The binder covers a largely nonpolar patch of helices and loops, edged with charged residues, on a Cro/CI family transcriptional regulator from Alphaproteobacteria. Every structure and outcome here comes from computation, not experiment.

Target: MRRRNMDLRLVVGANIRALREARGVPQDELAHVAEIHPTYLSGIENGKRNISLRVLERLAAALVVSEAELVRRKNQ

Starting antibody Fv: VH: QVQLVQSGAEVKKPGASVKVSCKASGYTFTYYYINWMRQAPGQGLEWMGWIKVAKGETTYADKFQGRVTFTLDTSISTAYMELSRLRSDDTAVYYCARALIVQFPLDYWGQGTLVTVSS VL: DVVMTQSPLSLPVTLGQPASISCRSSQSLLNEDGVDILHWYLQKPGQSPQLLIYLVSKRSSGVPDRFSGSGSGTDFTLKISRVEAEDVGVYYCMQTLQEPYTFGQGTKLEIK

This is the structural model for those sequences.
């Protein structure tokens, strides 16, 4: 068995989506609270965007998690 | 542009009930929780509970359990707090405030409603 | 219940000077996702409370950068780098980690 590290953009996108859905927050409202465009958030959740540390910080705050939670690779 | 506008001041006798309204505008009412607080004259703030607008689910602080009821009229984006069996120590300014999710801060507050309970 | 203790309760300050307010909780405010669930509010005379700082250190929209928050666990601090006349009022810390949500007693900031 050989592990491959998933692209960090996909990790972050999946973590944001999972946390947002678990908290029952609509995507457009998360984007609004994080002060980013809804289309940009959609791209982030799908792993298609390189995001700045400031955007990461705002998303973590809106979801009430640490920035470390957003970048955490699961079960490796 | 987010606003929470509360109903006007009330004077009540001990044993009566009061119902305070909180009308929301400038945001999607059903996406948020509404929290209720009170502040006795010259005193600090006390949390009474919340209602999750989308589902109508409520939590009341133990101190108020059995005397307070939160309700909604989503057709007019309005939350209500009813406090029954009023006592003189219920004299306070009552506030509504919104939160996106549990643990998130109360980011916008209503202007407050003075309820005076006197004989 | 989580008890929130502020100090000082009265804070006279000269205009343009710094101010510092302490908030101590009876138990850790750290949630399971690594965030301290502590907020700061200002209640100006005759007004409702307004959010200043949330999640320890994040400024609410429109709050000047002379306000900053710090701390972790049970000890938290609000700082104002240069007090202005509009900063007069009562400052409250608040935890929303667990129900019942609780506030500190308030710190009344006055200009000397």

Binder residues carry VH or VL, and all others belong to the target. Numbering runs sequentially along each chain rather than following an antibody scheme. Each step modifies the best design so far and is compared with it, and mutations carry forward only where stated.

## Step 1: VL D33I and G34N

In CDR-L1, VL D33 forms a salt bridge with R23, touches V65 and hydrogen-bonds through its backbone to S66, which VL G34 grazes. The double mutant ranks far worse. It has no reliable pose, so contacts cannot explain the drop.

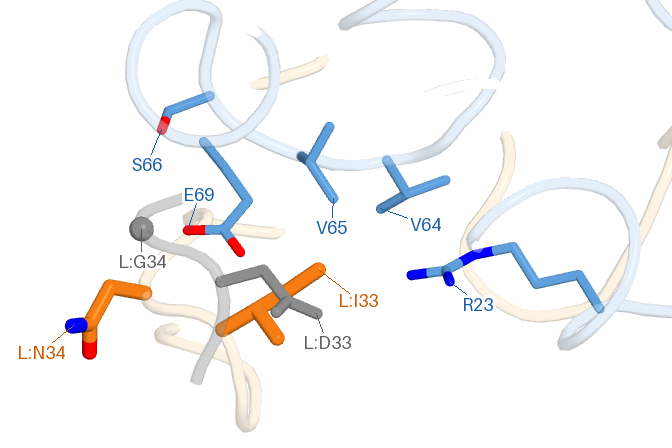
VL D33I and G34N near R23 and S66, with old side chains gray, new ones orange and target residues blue. The close-ups each come from a single predicted structure, whose polar contacts are dashed; a bond that most other predictions lack is treated as absent in the text.

## Step 2: VH Y31H and VL G34R

VH Y31, in CDR-H1, rests on P26 and E29, while VL G34 brushes S66. The variant scores about level with the start. Histidine keeps both contacts and adds a hydrogen bond to E29, and arginine still only skims S66.

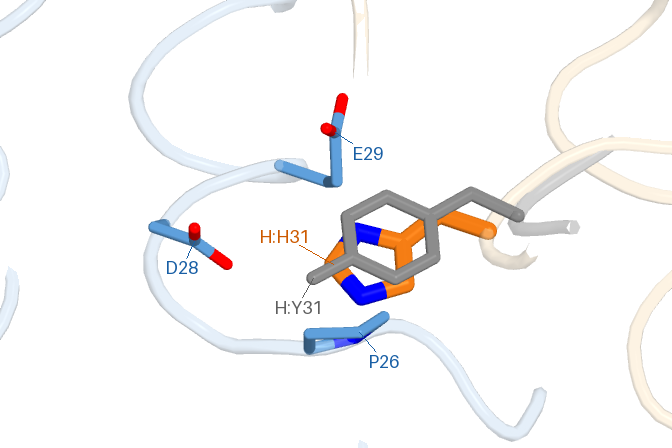
VH Y31H beside P26, D28 and E29.

## Step 3: VH I101V and Q103F

In CDR-H3, VH I101 lies against R23, L63 and V64, and VH Q103 just reaches V64. This pair scores below the start. Phenylalanine and VL L55 now press on V64, but valine retains only R23. Lost nonpolar contact at VH 101 may outweigh the gains.

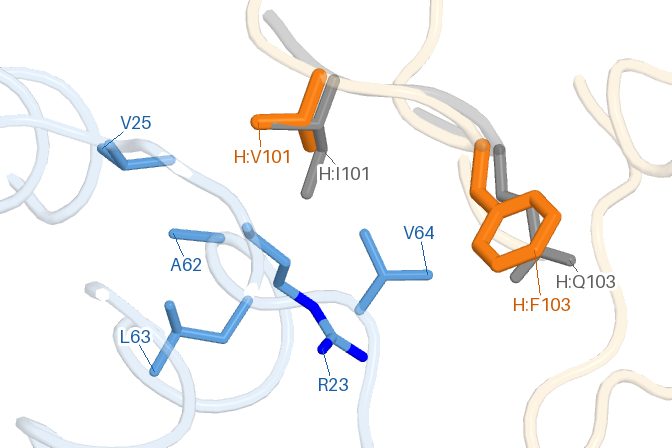
VH I101V and Q103F with R23, L63 and V64.

## Step 4: VH Y31F and F104M

VH Y31 contacts P26 and E29, and VH F104 in CDR-H3 covers A62 and V64. Removing the first's hydroxyl and the second's ring ranks far worse. No dependable complex emerges, and neither mutation can be singled out.

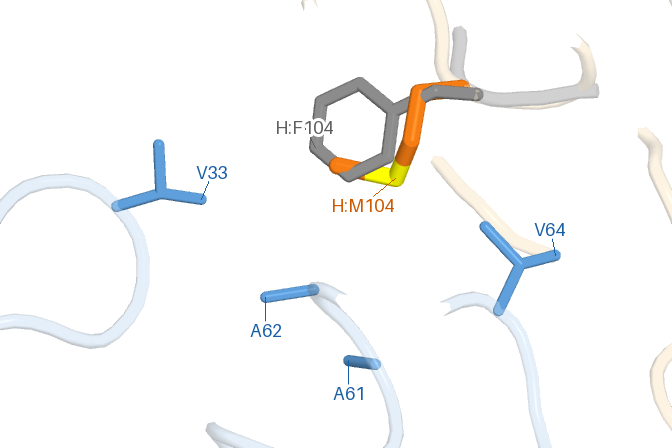
VH F104M near V33, A62 and V64.

## Step 5: VH I101D and VL N31W

VH I101 meets R23, L63 and V64, while VL N31 in CDR-L1 hydrogen-bonds to the V64 backbone. The result scores far below the start. Its placement is uncertain, but a charge on nonpolar surface or a bulky ring replacing a small hydrogen-bonding group could each be costly.

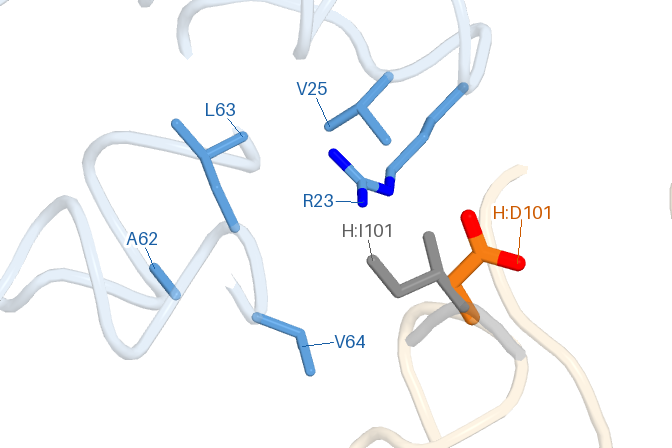
VH I101D facing R23, L63 and V64.

## Step 6: VL D33E

VL D33 pairs with R23 but also sits near the like-charged E69. Lengthening it leaves the rank essentially unchanged. Glutamate loses the salt bridge, keeps the V65 and S66 contacts and remains near E69, suggesting that the bridge contributes little.

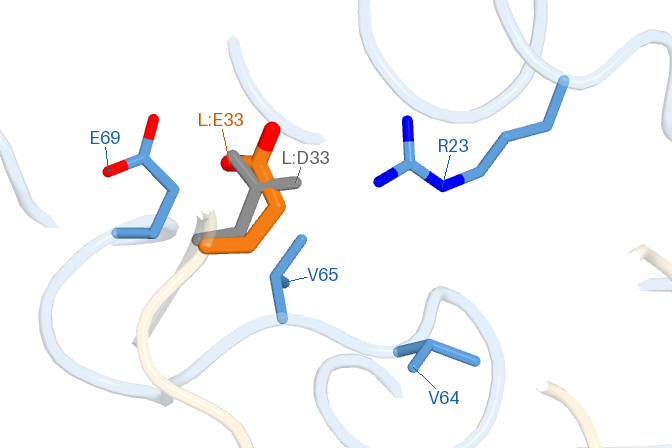
VL D33E with R23, V65 and E69.

## Step 7: VH L100I and VL L55V

VH L100 in CDR-H3 touches V25 and V33, and VL L55 in CDR-L2 touches A61. Together the mutations rank far worse. The model finds no convincing pose. Both new side chains branch next to the backbone, which may fit poorly at either site.

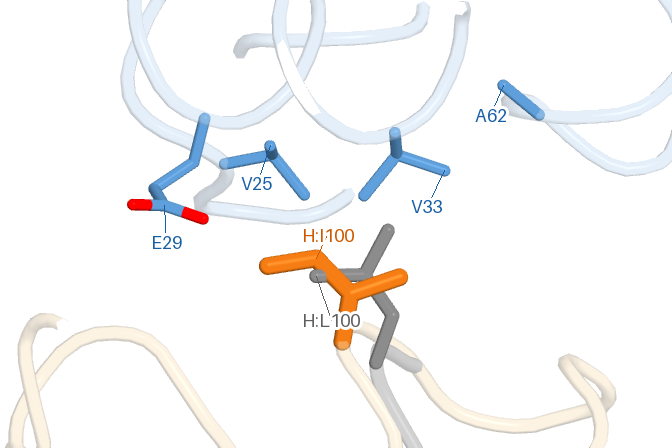
VH L100I near V25 and V33.

## Step 8: VH I101M and VL N31D

VH I101 leans on R23, L63 and V64, and VL N31 bonds to the V64 backbone. The variant scores far below the start. Its pose is unresolved. One possible cause is that aspartate lacks the hydrogen-bond donor of asparagine's side chain, though methionine may also matter.

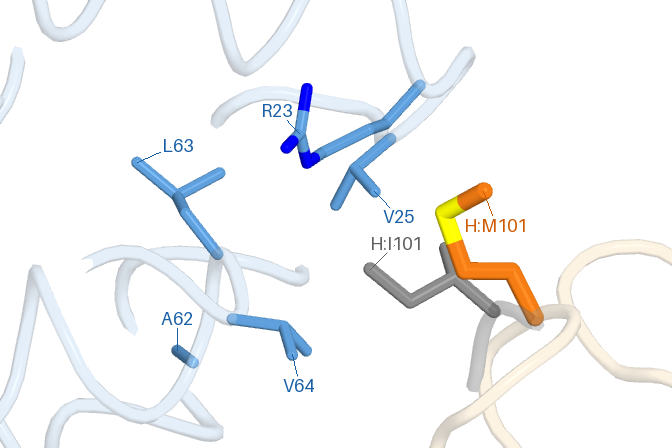
VH I101M laid onto the earlier design's pose, near R23, L63 and V64.

## Step 9: VL D33F

VL D33 bridges to R23 and contacts V65 and S66, close to E69. With phenylalanine the design ranks better and becomes the best design so far. The salt bridge goes, but the ring lies against V65 and E69, and the backbone bonds to S66 survive. Added packing and relief of charge repulsion probably account for the gain.

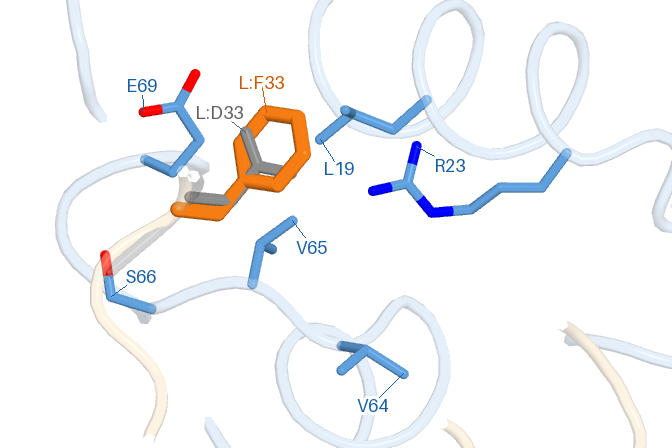
VL D33F among L19, R23, V65 and E69.

## Step 10: VL F33V

VL F33 covers V65 and E69 while its backbone holds S66. Valine scores far below it and yields no trustworthy pose. Removing the charge is apparently not enough. Since step 1 placed isoleucine here, branching next to the backbone may be unfavorable.

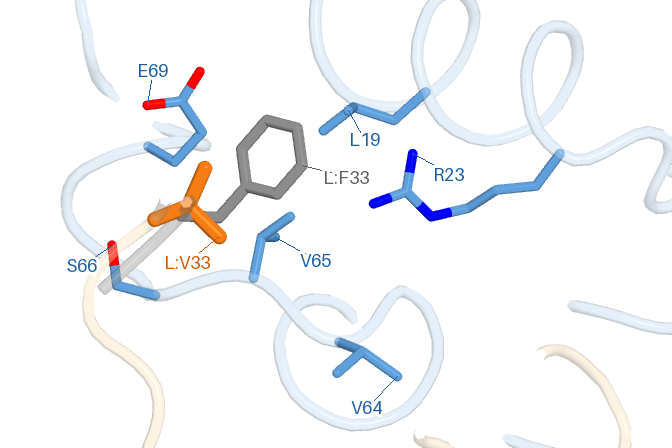
VL F33V near V65, S66 and E69.

## Step 11: VH Y31H

VH Y31, resting on P26 and E29, now changes alone. The variant ranks far worse. Histidine again keeps both contacts and hydrogen-bonds to E29, so the contacts offer no explanation. The neutral result in step 2 involves VL D33 and VL R34, suggesting that context matters.

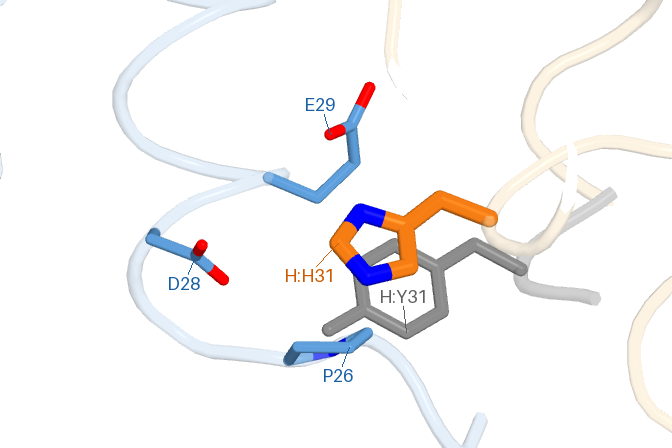
VH Y31H with P26, D28 and E29.

## Step 12: VH F104E

VH F104 sits on A62 and V64. Glutamate there scores far below the best design so far. It reaches the same residues, but VH I101 loses L63 and VL F33 loses its backbone-to-backbone bond with S66. A charge against this nonpolar surface likely unsettles the wider interface.

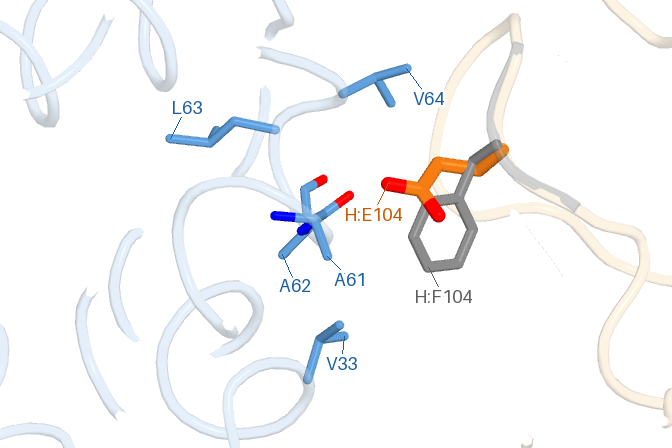
VH F104E beside A62, L63 and V64.

## Step 13: VH I101L and F104W

VH I101 contacts R23, L63 and V64, and VH F104 contacts A62 and V64. The pair ranks worse. Tryptophan adds V33 and A61, while leucine keeps R23 and trades L63 and V64 for V25. As in step 3, losing those contacts at VH 101 may be the cost.

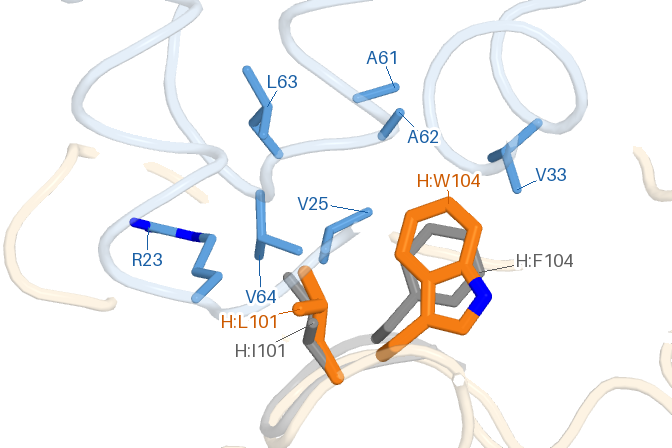
VH I101L and F104W with R23, V25, V33 and V64.

## Step 14: VH A54K and F104A

VH A54 in CDR-H2 makes no lasting target contact, whereas VH F104 covers A62 and V64. This variant scores above the best design so far, and both mutations carry forward. Lysine finds no stable partner, alanine only grazes V64, and VH L100 loses V33. The contacts do not explain the gain, which could stem from either mutation.

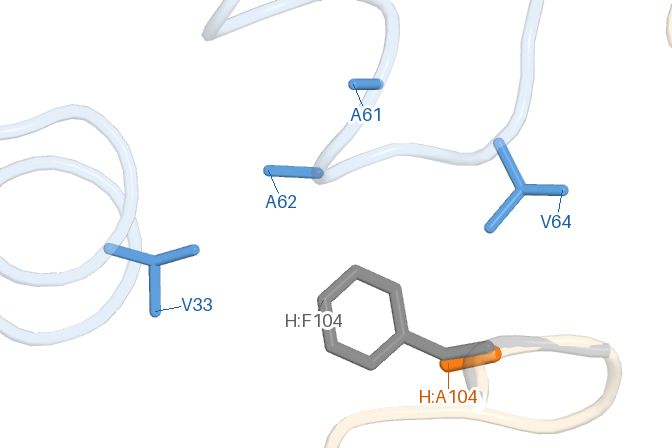
VH F104A near V33, A62 and V64.

## Step 15: VH Q103M and VL K58H

VH Q103 skims V64, while VL K58 in CDR-L2 forms a salt bridge with E57 and touches A61. The combination ranks far worse. Methionine remains peripheral, histidine touches E57 and A61 without the bridge, and VL N31 loses its bond to V64. These lost polar interactions may contribute.

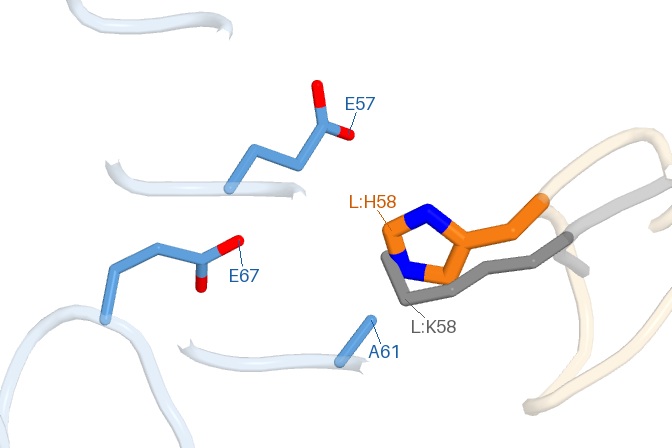
VL K58H with E57, A61 and E67.

## Step 16: VL G34Y and V35Y

VL G34 brushes S66, and VL V35 lies against V65 and S66. The double tyrosine variant scores far below the best design so far. No pose is well supported, perhaps because the large rings crowd CDR-L1 where it approaches the target backbone.

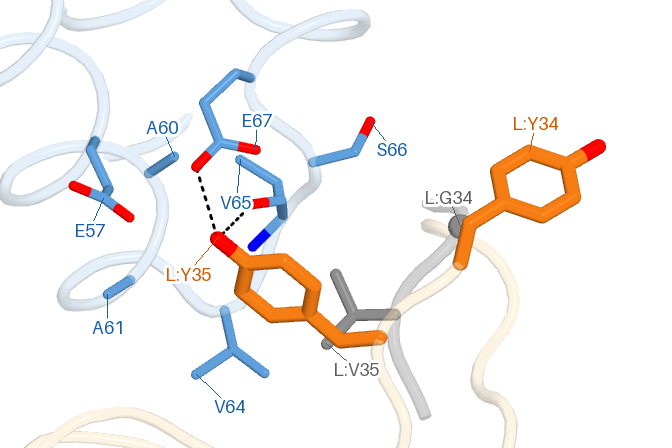
VL G34Y and V35Y near V64, V65 and S66.

## Step 17: VH I101F and A104F

VH I101 touches R23, L63 and V64, while VH A104 hardly reaches V64. The variant ranks better, and both mutations are kept. VH F101 retains its predecessor's contacts and adds V25, and the restored VH F104 meets V33 and A62. VL V35 and VL L55 gain V64, although VL K58 loses its bridge to E57. Fuller nonpolar coverage is the likely benefit, but neither mutation is tested alone.

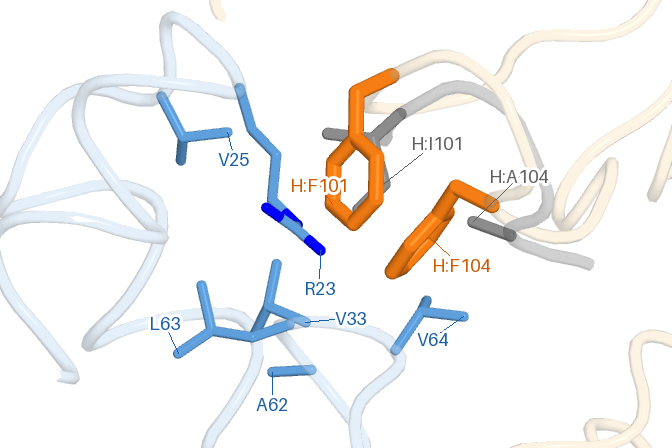
VH I101F and A104F with R23, V25, V33, A62 and V64.

## What the target wants

The step 17 design is the best overall and ranks far better than the start, from which it differs by VH A54K, VH I101F and VL D33F. Its interface is predicted with confidence.

Final design: VH: QVQLVQSGAEVKKPGASVKVSCKASGYTFTYYYINWMRQAPGQGLEWMGWIKVKKGETTYADKFQGRVTFTLDTSISTAYMELSRLRSDDTAVYYCARALFVQFPLDYWGQGTLVTVSS VL: DVVMTQSPLSLPVTLGQPASISCRSSQSLLNEFGVDILHWYLQKPGQSPQLLIYLVSKRSSGVPDRFSGSGSGTDFTLKISRVEAEDVGVYYCMQTLQEPYTFGQGTKLEIK

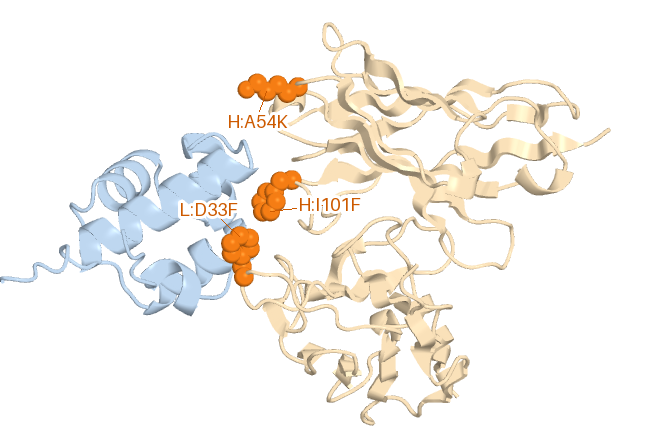
The final complex, with the target pale blue, the binder pale orange and side chains that differ from the start as orange spheres.

The predictions favor a nonpolar CDR-H3, with leucine at VH 100 on V25 and a side chain at VH 101 that reaches L63 and V64, as isoleucine and phenylalanine do. VH 104 is less clear, since both alanine and phenylalanine appear in improved pairs. The role of VH K54 remains unresolved.

Along the V64 to S66 loop, they favor hydrogen bonds from VL N31 and the VL 33 backbone, with compact residues at VL 34 and 35. Phenylalanine ranks best of the residues tried at VL 33, where it finally contacts L19, V65 and E69. At the edges, the best design keeps VH Y31 and VH Y32 on E29, and VL L55 and VL K58 on A61, without any salt bridge.

The predictions argue against glutamate at VH 104, valine at VL 33 and, alongside VL F33, histidine at VH 31. Paired mutations suggest, less firmly, avoiding replacement of VL N31, charge or shortening at VH 101, and bulky rings at VL 34 and 35.